Interviewer: The target is an HNH domain-containing protein from a viral metagenome, possibly just one domain of it: MSQNILDENNSDRRVIIEPIEKKQKKSEKVIKEKSKRVITQSKKWIFTENDLKFENQQELLKNVLEVLQNEKKENINKNTKILFQQINQKIYGYKTQDIEKSLYLPTEFINIDYVISRLIECPNCYYCKEPVQLIYEFVREPKQWTLDRIDNSRGHNCDNVEIACLRCNLRRRIMHHERFVFTKQLIIKKSG

The starting design is an 85-residue minibinder: GSGSALSAEDRENEVFAQRDVDEAFEYLKRIGEAVDASITDEELKEVLFAAFMDFARHPERYREATEPITLRFGEYEVTVRPRQQ

Folding the sequences together gives this model.
């Protein structure tokens, strides 16, 4: 038992870090949805697997744009109406957040035309690069789109947001906190 | 040495780390005594980025450590003290 201090157990303390070199490999991850919140859900927010395909969601986004431009008033798809509603709800939420933090600037704040344009142009999460989900059944759907502020001292302004999935947005906040704790543990000296 | 393979999680962690390096840099410059006086600003940011990536890849190593962990980056030795009780 005195051999339990073998280098194998404690040798990881001497980790050598080299500058990161570019090399690409396929990602192999099992992703588990551990926590689904069962909430009071409107029956209007039920989607088929086909509804959630990337191409079909992009078509819905274009339909929302046509509705906004008054180019189509009849035969509006139910899912188009839901997407329009979900976008407006998020924008209102961001406005409320900015007002609460005294960061709201009406002339710089995002509007629906801007948000739709960004979602058309940038359909992938800024962090993980996977496509974001535009329509969602659950409030906590990890793939749903969000707007992440670039500079947290400013509001959700047109020059201050990136598109991120909810999972990465939440994970970034956790990792930011952890990195700050880790930073306080560092001592950096020249060898030798 | 060969570089490490990048996964989707590694790419996401890289962006996270890049966004957080400036804040960590300012903190360490303010503390002063934690950082070698000869380190350049560029070198310090590179060391921080590498350390953040190692933390992202091996968080248990640092969360569970009871003794200091030493990382080496170029001519610098980075000591990660255990968390205080």
């Amino acid at each position: 038992m005195s051999q339990n201090i073998l280098d194998e157990n404690n040798s990881d303390r001497r980790v050598i870090i080299e500058p990161i070199e570019k090399k690409q490999k396929k990602s192999e991850k099992v992703i588990k949805e551990k926590s689904k919140r069962v909430i009071t859900q409107s029956k209007k927010w039920i989607f088929t697997e086909n509804d959630l395909k990337f191409e079909n969601q992009q078509e819905l986004l274009k339909n929302v744009l046509e509705v906004l431009q008054n180019e189509k008033k009849e035969n509006i798809n139910k899912n188009t109406k839901i997407l329009f509603q979900q976008i407006n709800q998020k924008i209102y939420g961001y406005k409320t957040q900015d007002i609460e933090k005294s960061l709201y600037l009406p002339t710089e704040f995002i509007n629906i035309d801007y948000v739709i344009s960004r979602l058309i142009e940038c359909p992938n999460c800024y962090y993980c690069k996977e496509p974001v989900q535009l329509i969602y059944e659950f409030v906590r759907e990890p793939k749903q789109w969000t707007l992440d502020r670039i500079d947290n001292s400013r509001g959700h302004n047109c020059d201050n947001v990136e598109i991120a999935c909810l999972r990465c947005n939440l994970r970034r906040r956790i990792m930011h906190h952890e990195r700050f704790v880790f930073t306080k543990q560092l001592i950096i000296k020249k060898s030798g | 040495g060969s570089g490490s393979a990048l996964s989707a999680e590694d790419r996401e962690n890289e962006v996270f780390a890049q966004r957080d390096v400036d804040e960590a840099f300012e903190y360490l410059k303010r503390i002063g005594e934690a950082v070698d006086a000869s380190i350049t600003d560029e070198e310090l940011k590179e060391v921080l980025f590498a350390a953040f990536m190692d933390f992202a890849r091996h968080p248990e190593r640092y969360r569970e450590a009871t003794e200091p962990i030493t990382l080496r980056f170029g001519e610098y030795e980075v000591t990660v003290r255990p968390r205080q009780q």

Where do they meet?

Designer: The binder's first helix lies against target Tyr127 and a helical stretch bearing Arg171, Arg172 and Arg179. Its second and third helices cover target Phe182, while its second strand and a loop pair with the target strand around Ile188. All structures and outcomes here are computed predictions, untested by experiment.

Interviewer: The first candidate is N13W+V15E+A56W. Asn13 hydrogen-bonds to target Arg171, Val15 rests on target Tyr126 and Tyr127, and Ala56 grazes target Met175. What happens?

Designer: It ranks worse than the start, with no reliable placement. Bulky tryptophans or a charge against the tyrosines could be responsible.

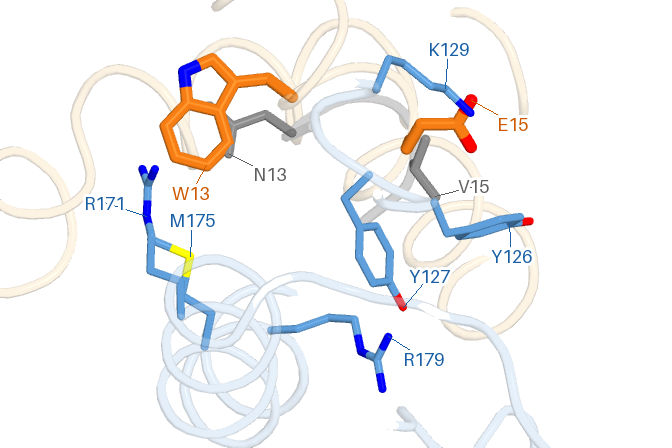
V15E and N13W near target Tyr126, Tyr127 and Arg171, with old side chains gray, new ones orange and target residues blue. Each close-up shows one of several predicted models, with close polar atoms joined by dashes; the text counts only contacts that most of the models share.

Interviewer: What about Y62V+F73H+Y76R? Tyr62 touches target Phe182, Phe73 has no steady partner, and Tyr76 meets target Ile188 and Lys190.

Designer: A large predicted loss, and the binding mode is uncertain. Three aromatic side chains change together, and the new arginine may be repelled by target Lys190.

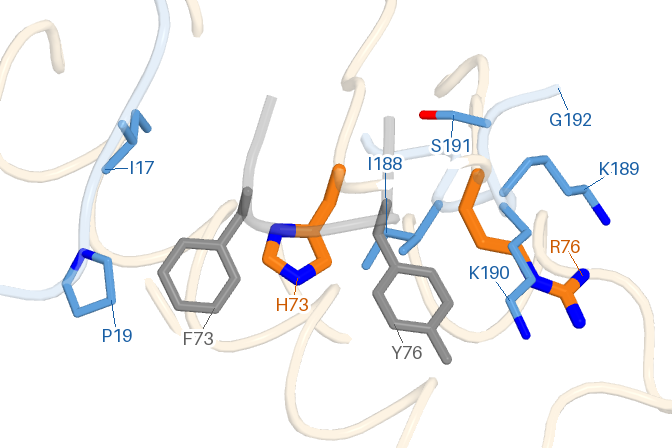
Y76R and F73H overlaid on the earlier pose, near target Ile188 and Lys190.

Interviewer: L6A+E67S changes a first-helix residue and a loop residue, neither in steady contact with the target.

Designer: The ranking holds level. Neither replacement finds a partner, so both positions seem peripheral.

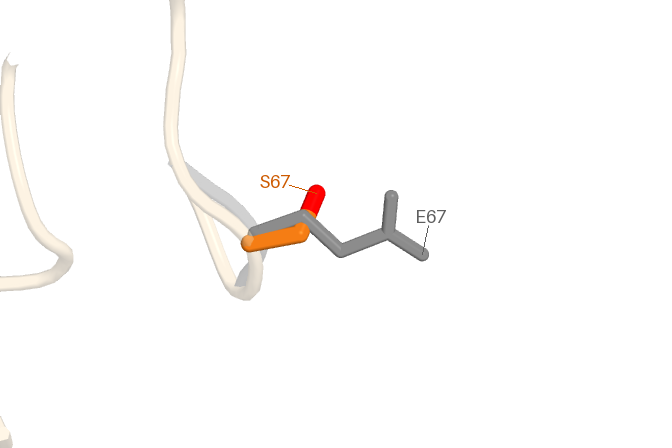
E67S, with the old binder overlaid on the new pose and no target residue nearby.

Interviewer: And S38A+Y62V? Loop residue Ser38 brushes target Lys190, and Tyr62 sits against target Phe182.

Designer: The modelled interface deteriorates sharply, leaving no dependable pose. Both candidates containing Y62V fare badly, suggesting valine is too short to cover target Phe182, though that mutation never appears alone.

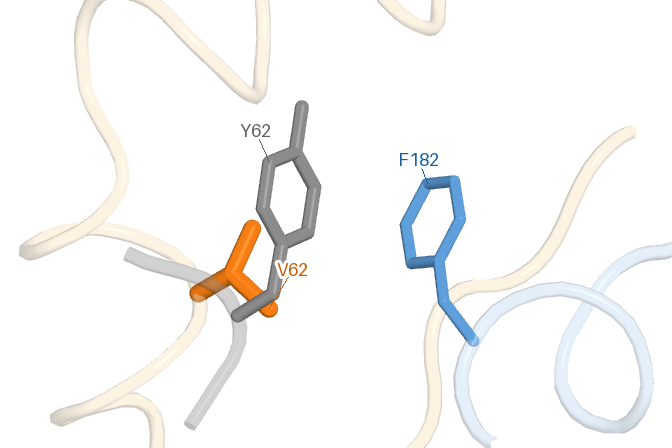
Y62V overlaid on the earlier pose, beside target Phe182.

Interviewer: In A8P+T79I, Ala8 has no steady contact, and Thr79 pairs its backbone with target Ile187.

Designer: No real change is predicted. Ile79 keeps the pairing and leans on target Lys189. Isoleucine suits strands, but the extra contact brings no net benefit here.

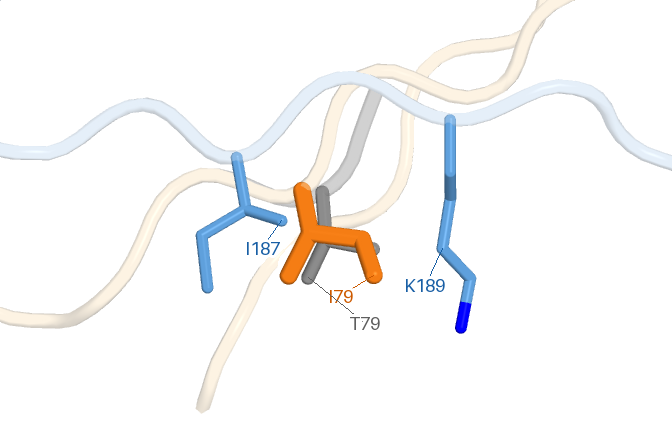
T79I beside target Ile187 and Lys189.

Interviewer: How about E12L+E77D? Glu12 touches target Tyr127, Cys128 and Cys168 and forms salt bridges with Arg167 and Arg171. Glu77 pairs with target Lys189's backbone.

Designer: It ranks about the same. Leu12 gives up the salt bridges but still touches target Tyr127 and Cys168, while Asp77 adds hydrogen bonds to target Ser191. Those bridges may be dispensable, or offset.

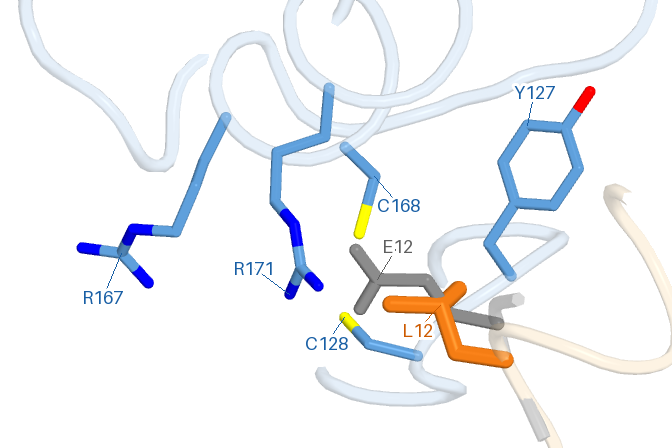
E12L among target Tyr127, Cys128, Arg167, Cys168 and Arg171.

Interviewer: Take R19S+L48H. Arg19 contacts target Tyr127, Ile150 and Arg172 and pairs its charge with Asp148. Leu48, in the second helix, skims target Leu186.

Designer: That is computed to be unfavorable, without a trustworthy pose. Serine lacks arginine's reach, and histidine may disturb the binder's own packing.

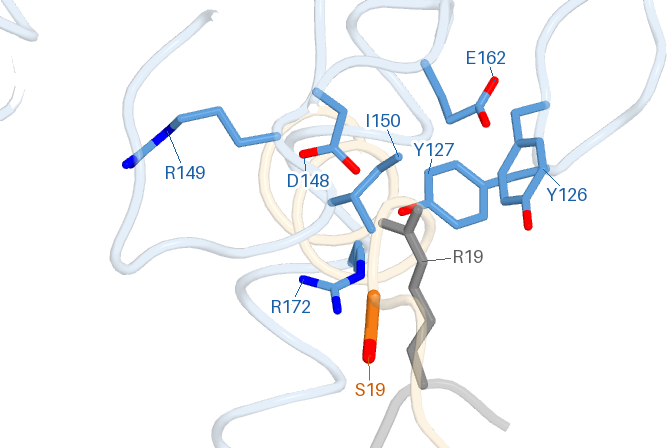
R19S overlaid on the earlier pose, near target Tyr127, Asp148, Ile150 and Arg172.

Interviewer: What of V15R+F16M? Val15 lies on the target's Tyr126 and Tyr127, and Phe16 on its Tyr127, Arg171, Arg172 and Met175.

Designer: A large predicted gain makes this the incumbent. Arg15 keeps both tyrosines and hydrogen-bonds to target Tyr127's backbone, despite the like charge of nearby Lys129. Met16 exchanges target Met175 for Cys168, and its backbone hydrogen-bonds to Arg179. Binder Arg19 switches its salt bridge to target Glu162. Long, flexible side chains may fit this surface better, though the credit can't be divided.

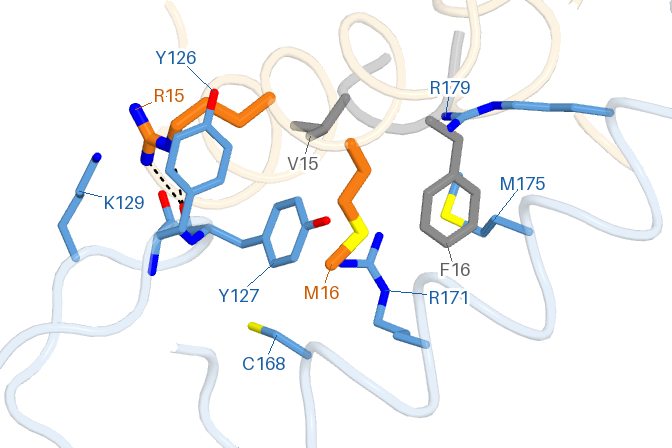
V15R and F16M beside target Tyr126, Tyr127, Lys129, Cys168 and Arg179.

Interviewer: On that incumbent comes A17L+L48A+R61S. These helical residues only graze the target, at Arg179, Leu186 and Pro19 respectively.

Designer: It ranks far worse and has no convincing placement. Such faint contacts don't explain that. Leu48 changes in two losing candidates, so it may support the fold.

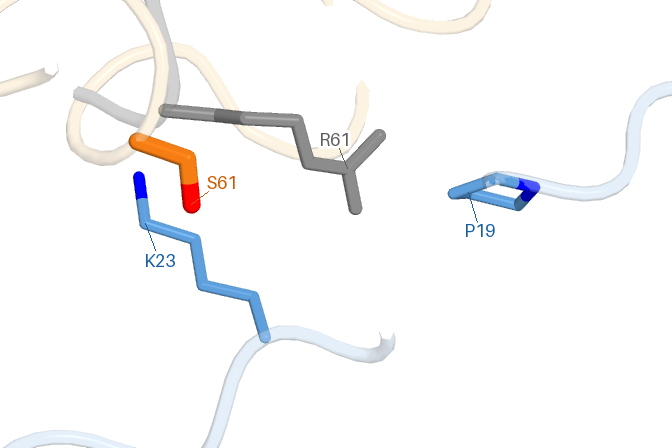
R61S overlaid on the earlier pose, near target Pro19 and Lys23.

Interviewer: Consider E12I+T79I. Glu12 still bridges to target Arg167 and Arg171 beside Tyr127, and Thr79 pairs with target Ile187.

Designer: The modelled interface improves, and both mutations are kept. The pose shifts: Ile12 nestles against target Tyr127 and Cys128, Ile79 adds target Lys189, and binder Glu9 regains a salt bridge to target Arg171. Nonpolar packing plausibly helps, but T79I and leucine at 12 appeared in neutral candidates, so context may matter.

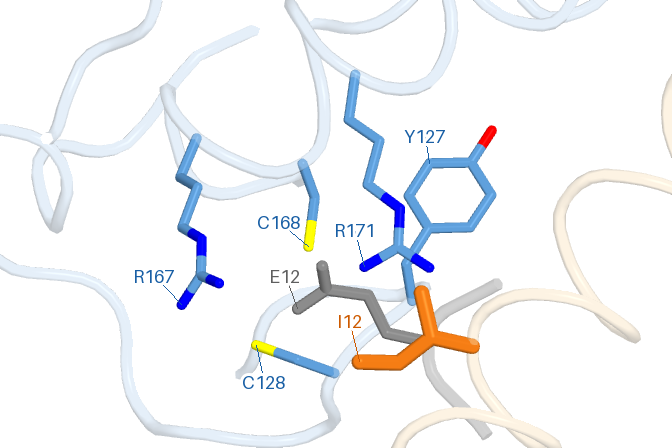
E12I near target Tyr127, Cys128, Arg167 and Arg171.

Interviewer: Then R15Y+E77N+R83Y? Arg15 holds the target tyrosines, Glu77 pairs with target Lys189, and loop residue Arg83 bonds to target Glu178 and Gln185.

Designer: It is predicted to bind much more weakly. In a shifted pose, Tyr15 loses target Tyr126 and the backbone hydrogen bond, and Tyr83 loses both polar links. Asn77 keeps its contacts, which points toward the missing arginines.

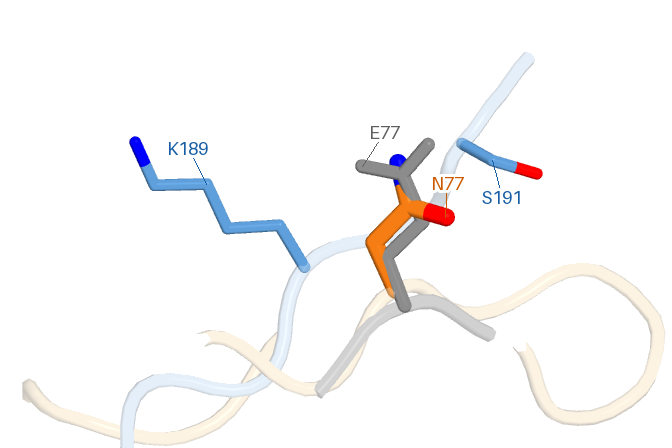
E77N beside target Lys189 and Ser191, with the old binder overlaid on the new pose.

Interviewer: E9L+L28Y alters both ends of the first helix. Glu9 bridges to target Arg171, and Leu28 rests on target Thr183.

Designer: The predicted loss is large. Neither replacement holds a steady contact, the binder moves, and its Arg19 loses target Tyr127 and Glu162. The original residues may keep this helix in register.

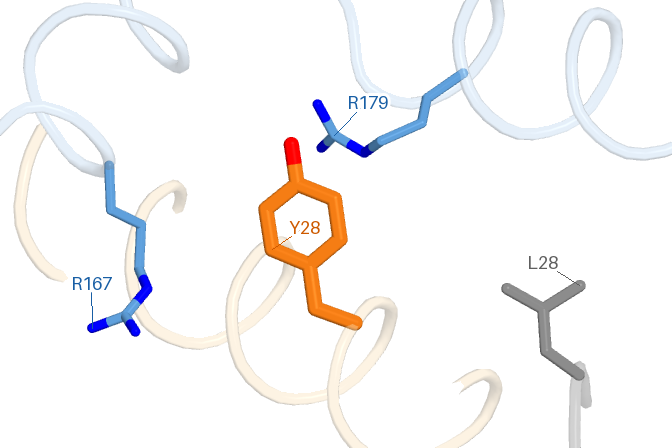
L28Y with target Arg167 and Arg179, the old binder overlaid on the new pose.

Interviewer: And E23L+E75Y+R81W? Glu23 hydrogen-bonds to target His176, Glu75 bridges to target Lys190, and Arg81 bonds to the backbone of target Lys184 and Gln185.

Designer: Essentially a tie, so the incumbent stays. The pose shifts and those side-chain bonds go, but Leu23 touches target Asp151 and His176, while Tyr75 and Trp81 retain their backbone bonds, which probably matter more.

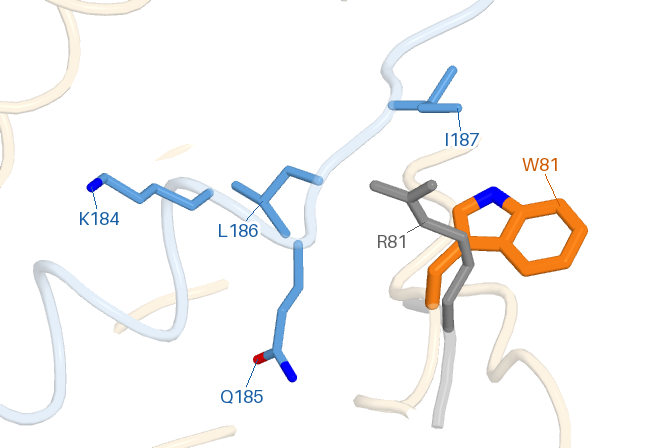
R81W beside target Lys184, Gln185 and Ile187.

Interviewer: What about L6A+N13E+F55N? Leu6 has no steady partner, Asn13 hydrogen-bonds to target Arg171, and Phe55, in the second helix, touches target Glu178 and Phe182.

Designer: It is predicted to bind more tightly and becomes the incumbent. Glu13 forms salt bridges with target Arg171 and Arg179, Asn55 retains only target Phe182, and Ala6 stays clear. An acid between two arginines is the likeliest reason, though it isn't isolated.

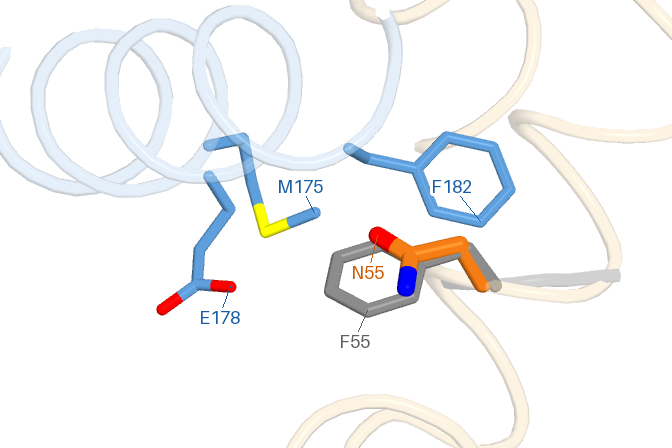
F55N near target Met175, Glu178 and Phe182.

Interviewer: A34V+E75Q changes two loops. Ala34 pairs with target Ile188's backbone, and Glu75 bonds to target Lys190 and Ser191.

Designer: The ranking barely moves, and neither is kept. Gln75 loses the salt bridge but holds target Ser191. Val34 and binder Asp36 lose their backbone bonds, so that loop's grip seems optional.

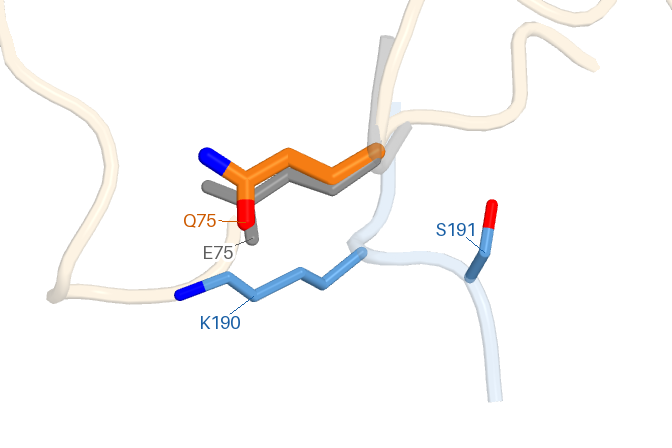
E75Q near target Lys190 and Ser191, with the old binder overlaid on the new pose.

Interviewer: How does D20T+D36E+V80Y fare? Asp20 bridges to target Arg172 and Arg179, Asp36 pairs with target Ile188, and Val80 touches target Phe182, Gln185 and Leu186.

Designer: It ranks worse. The pose shifts, and Thr20 merely touches target Arg179. Glu36 and Tyr80 largely preserve their contacts, making the lost salt bridges the main suspect.

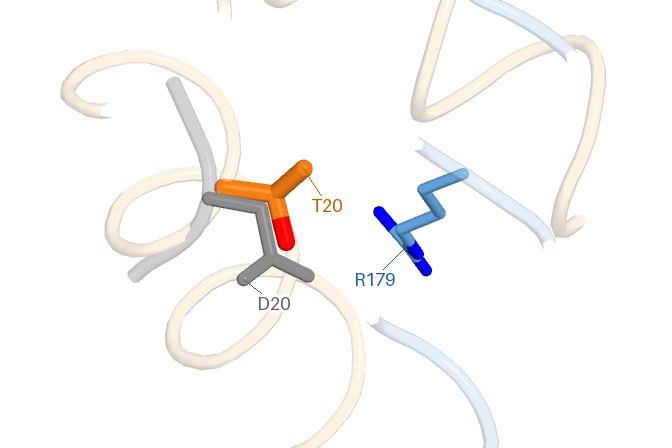
D20T beside target Arg179, with the old binder overlaid on the new pose.

Interviewer: Which design is best overall?

Designer: The one carrying L6A+E12I+N13E+V15R+F16M+F55N+T79I, which ranks far better than the start and has a confidently predicted interface: GSGSAASAEDRIEERMAQRDVDEAFEYLKRIGEAVDASITDEELKEVLFAAFMDNARHPERYREATEPITLRFGEYEVIVRPRQQ

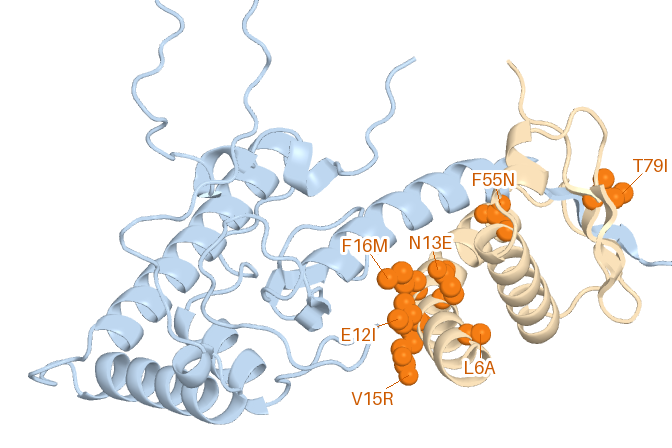
The final complex, target pale blue and binder pale orange, with changed side chains as orange spheres.

Interviewer: So what does this target want?

Designer: The predictions favor acids at binder positions 9, 13 and 20, facing target Arg171, Arg172 and Arg179. Around target Tyr127, they favor isoleucine at 12, methionine at 16 and arginine at 15 and 19. They also favor Tyr62 against target Phe182, Arg83 against target Glu178, and a binder strand paired along target Ile187 to Ser191, where positions 75, 77, 79 and 81 accept varied side chains.

Since mutations come in groups, the warnings are inferences: avoid removing those acids or arginines, shrinking Tyr62, enlarging Leu28, replacing Leu48, or putting a positive charge at 76 beside target Lys190.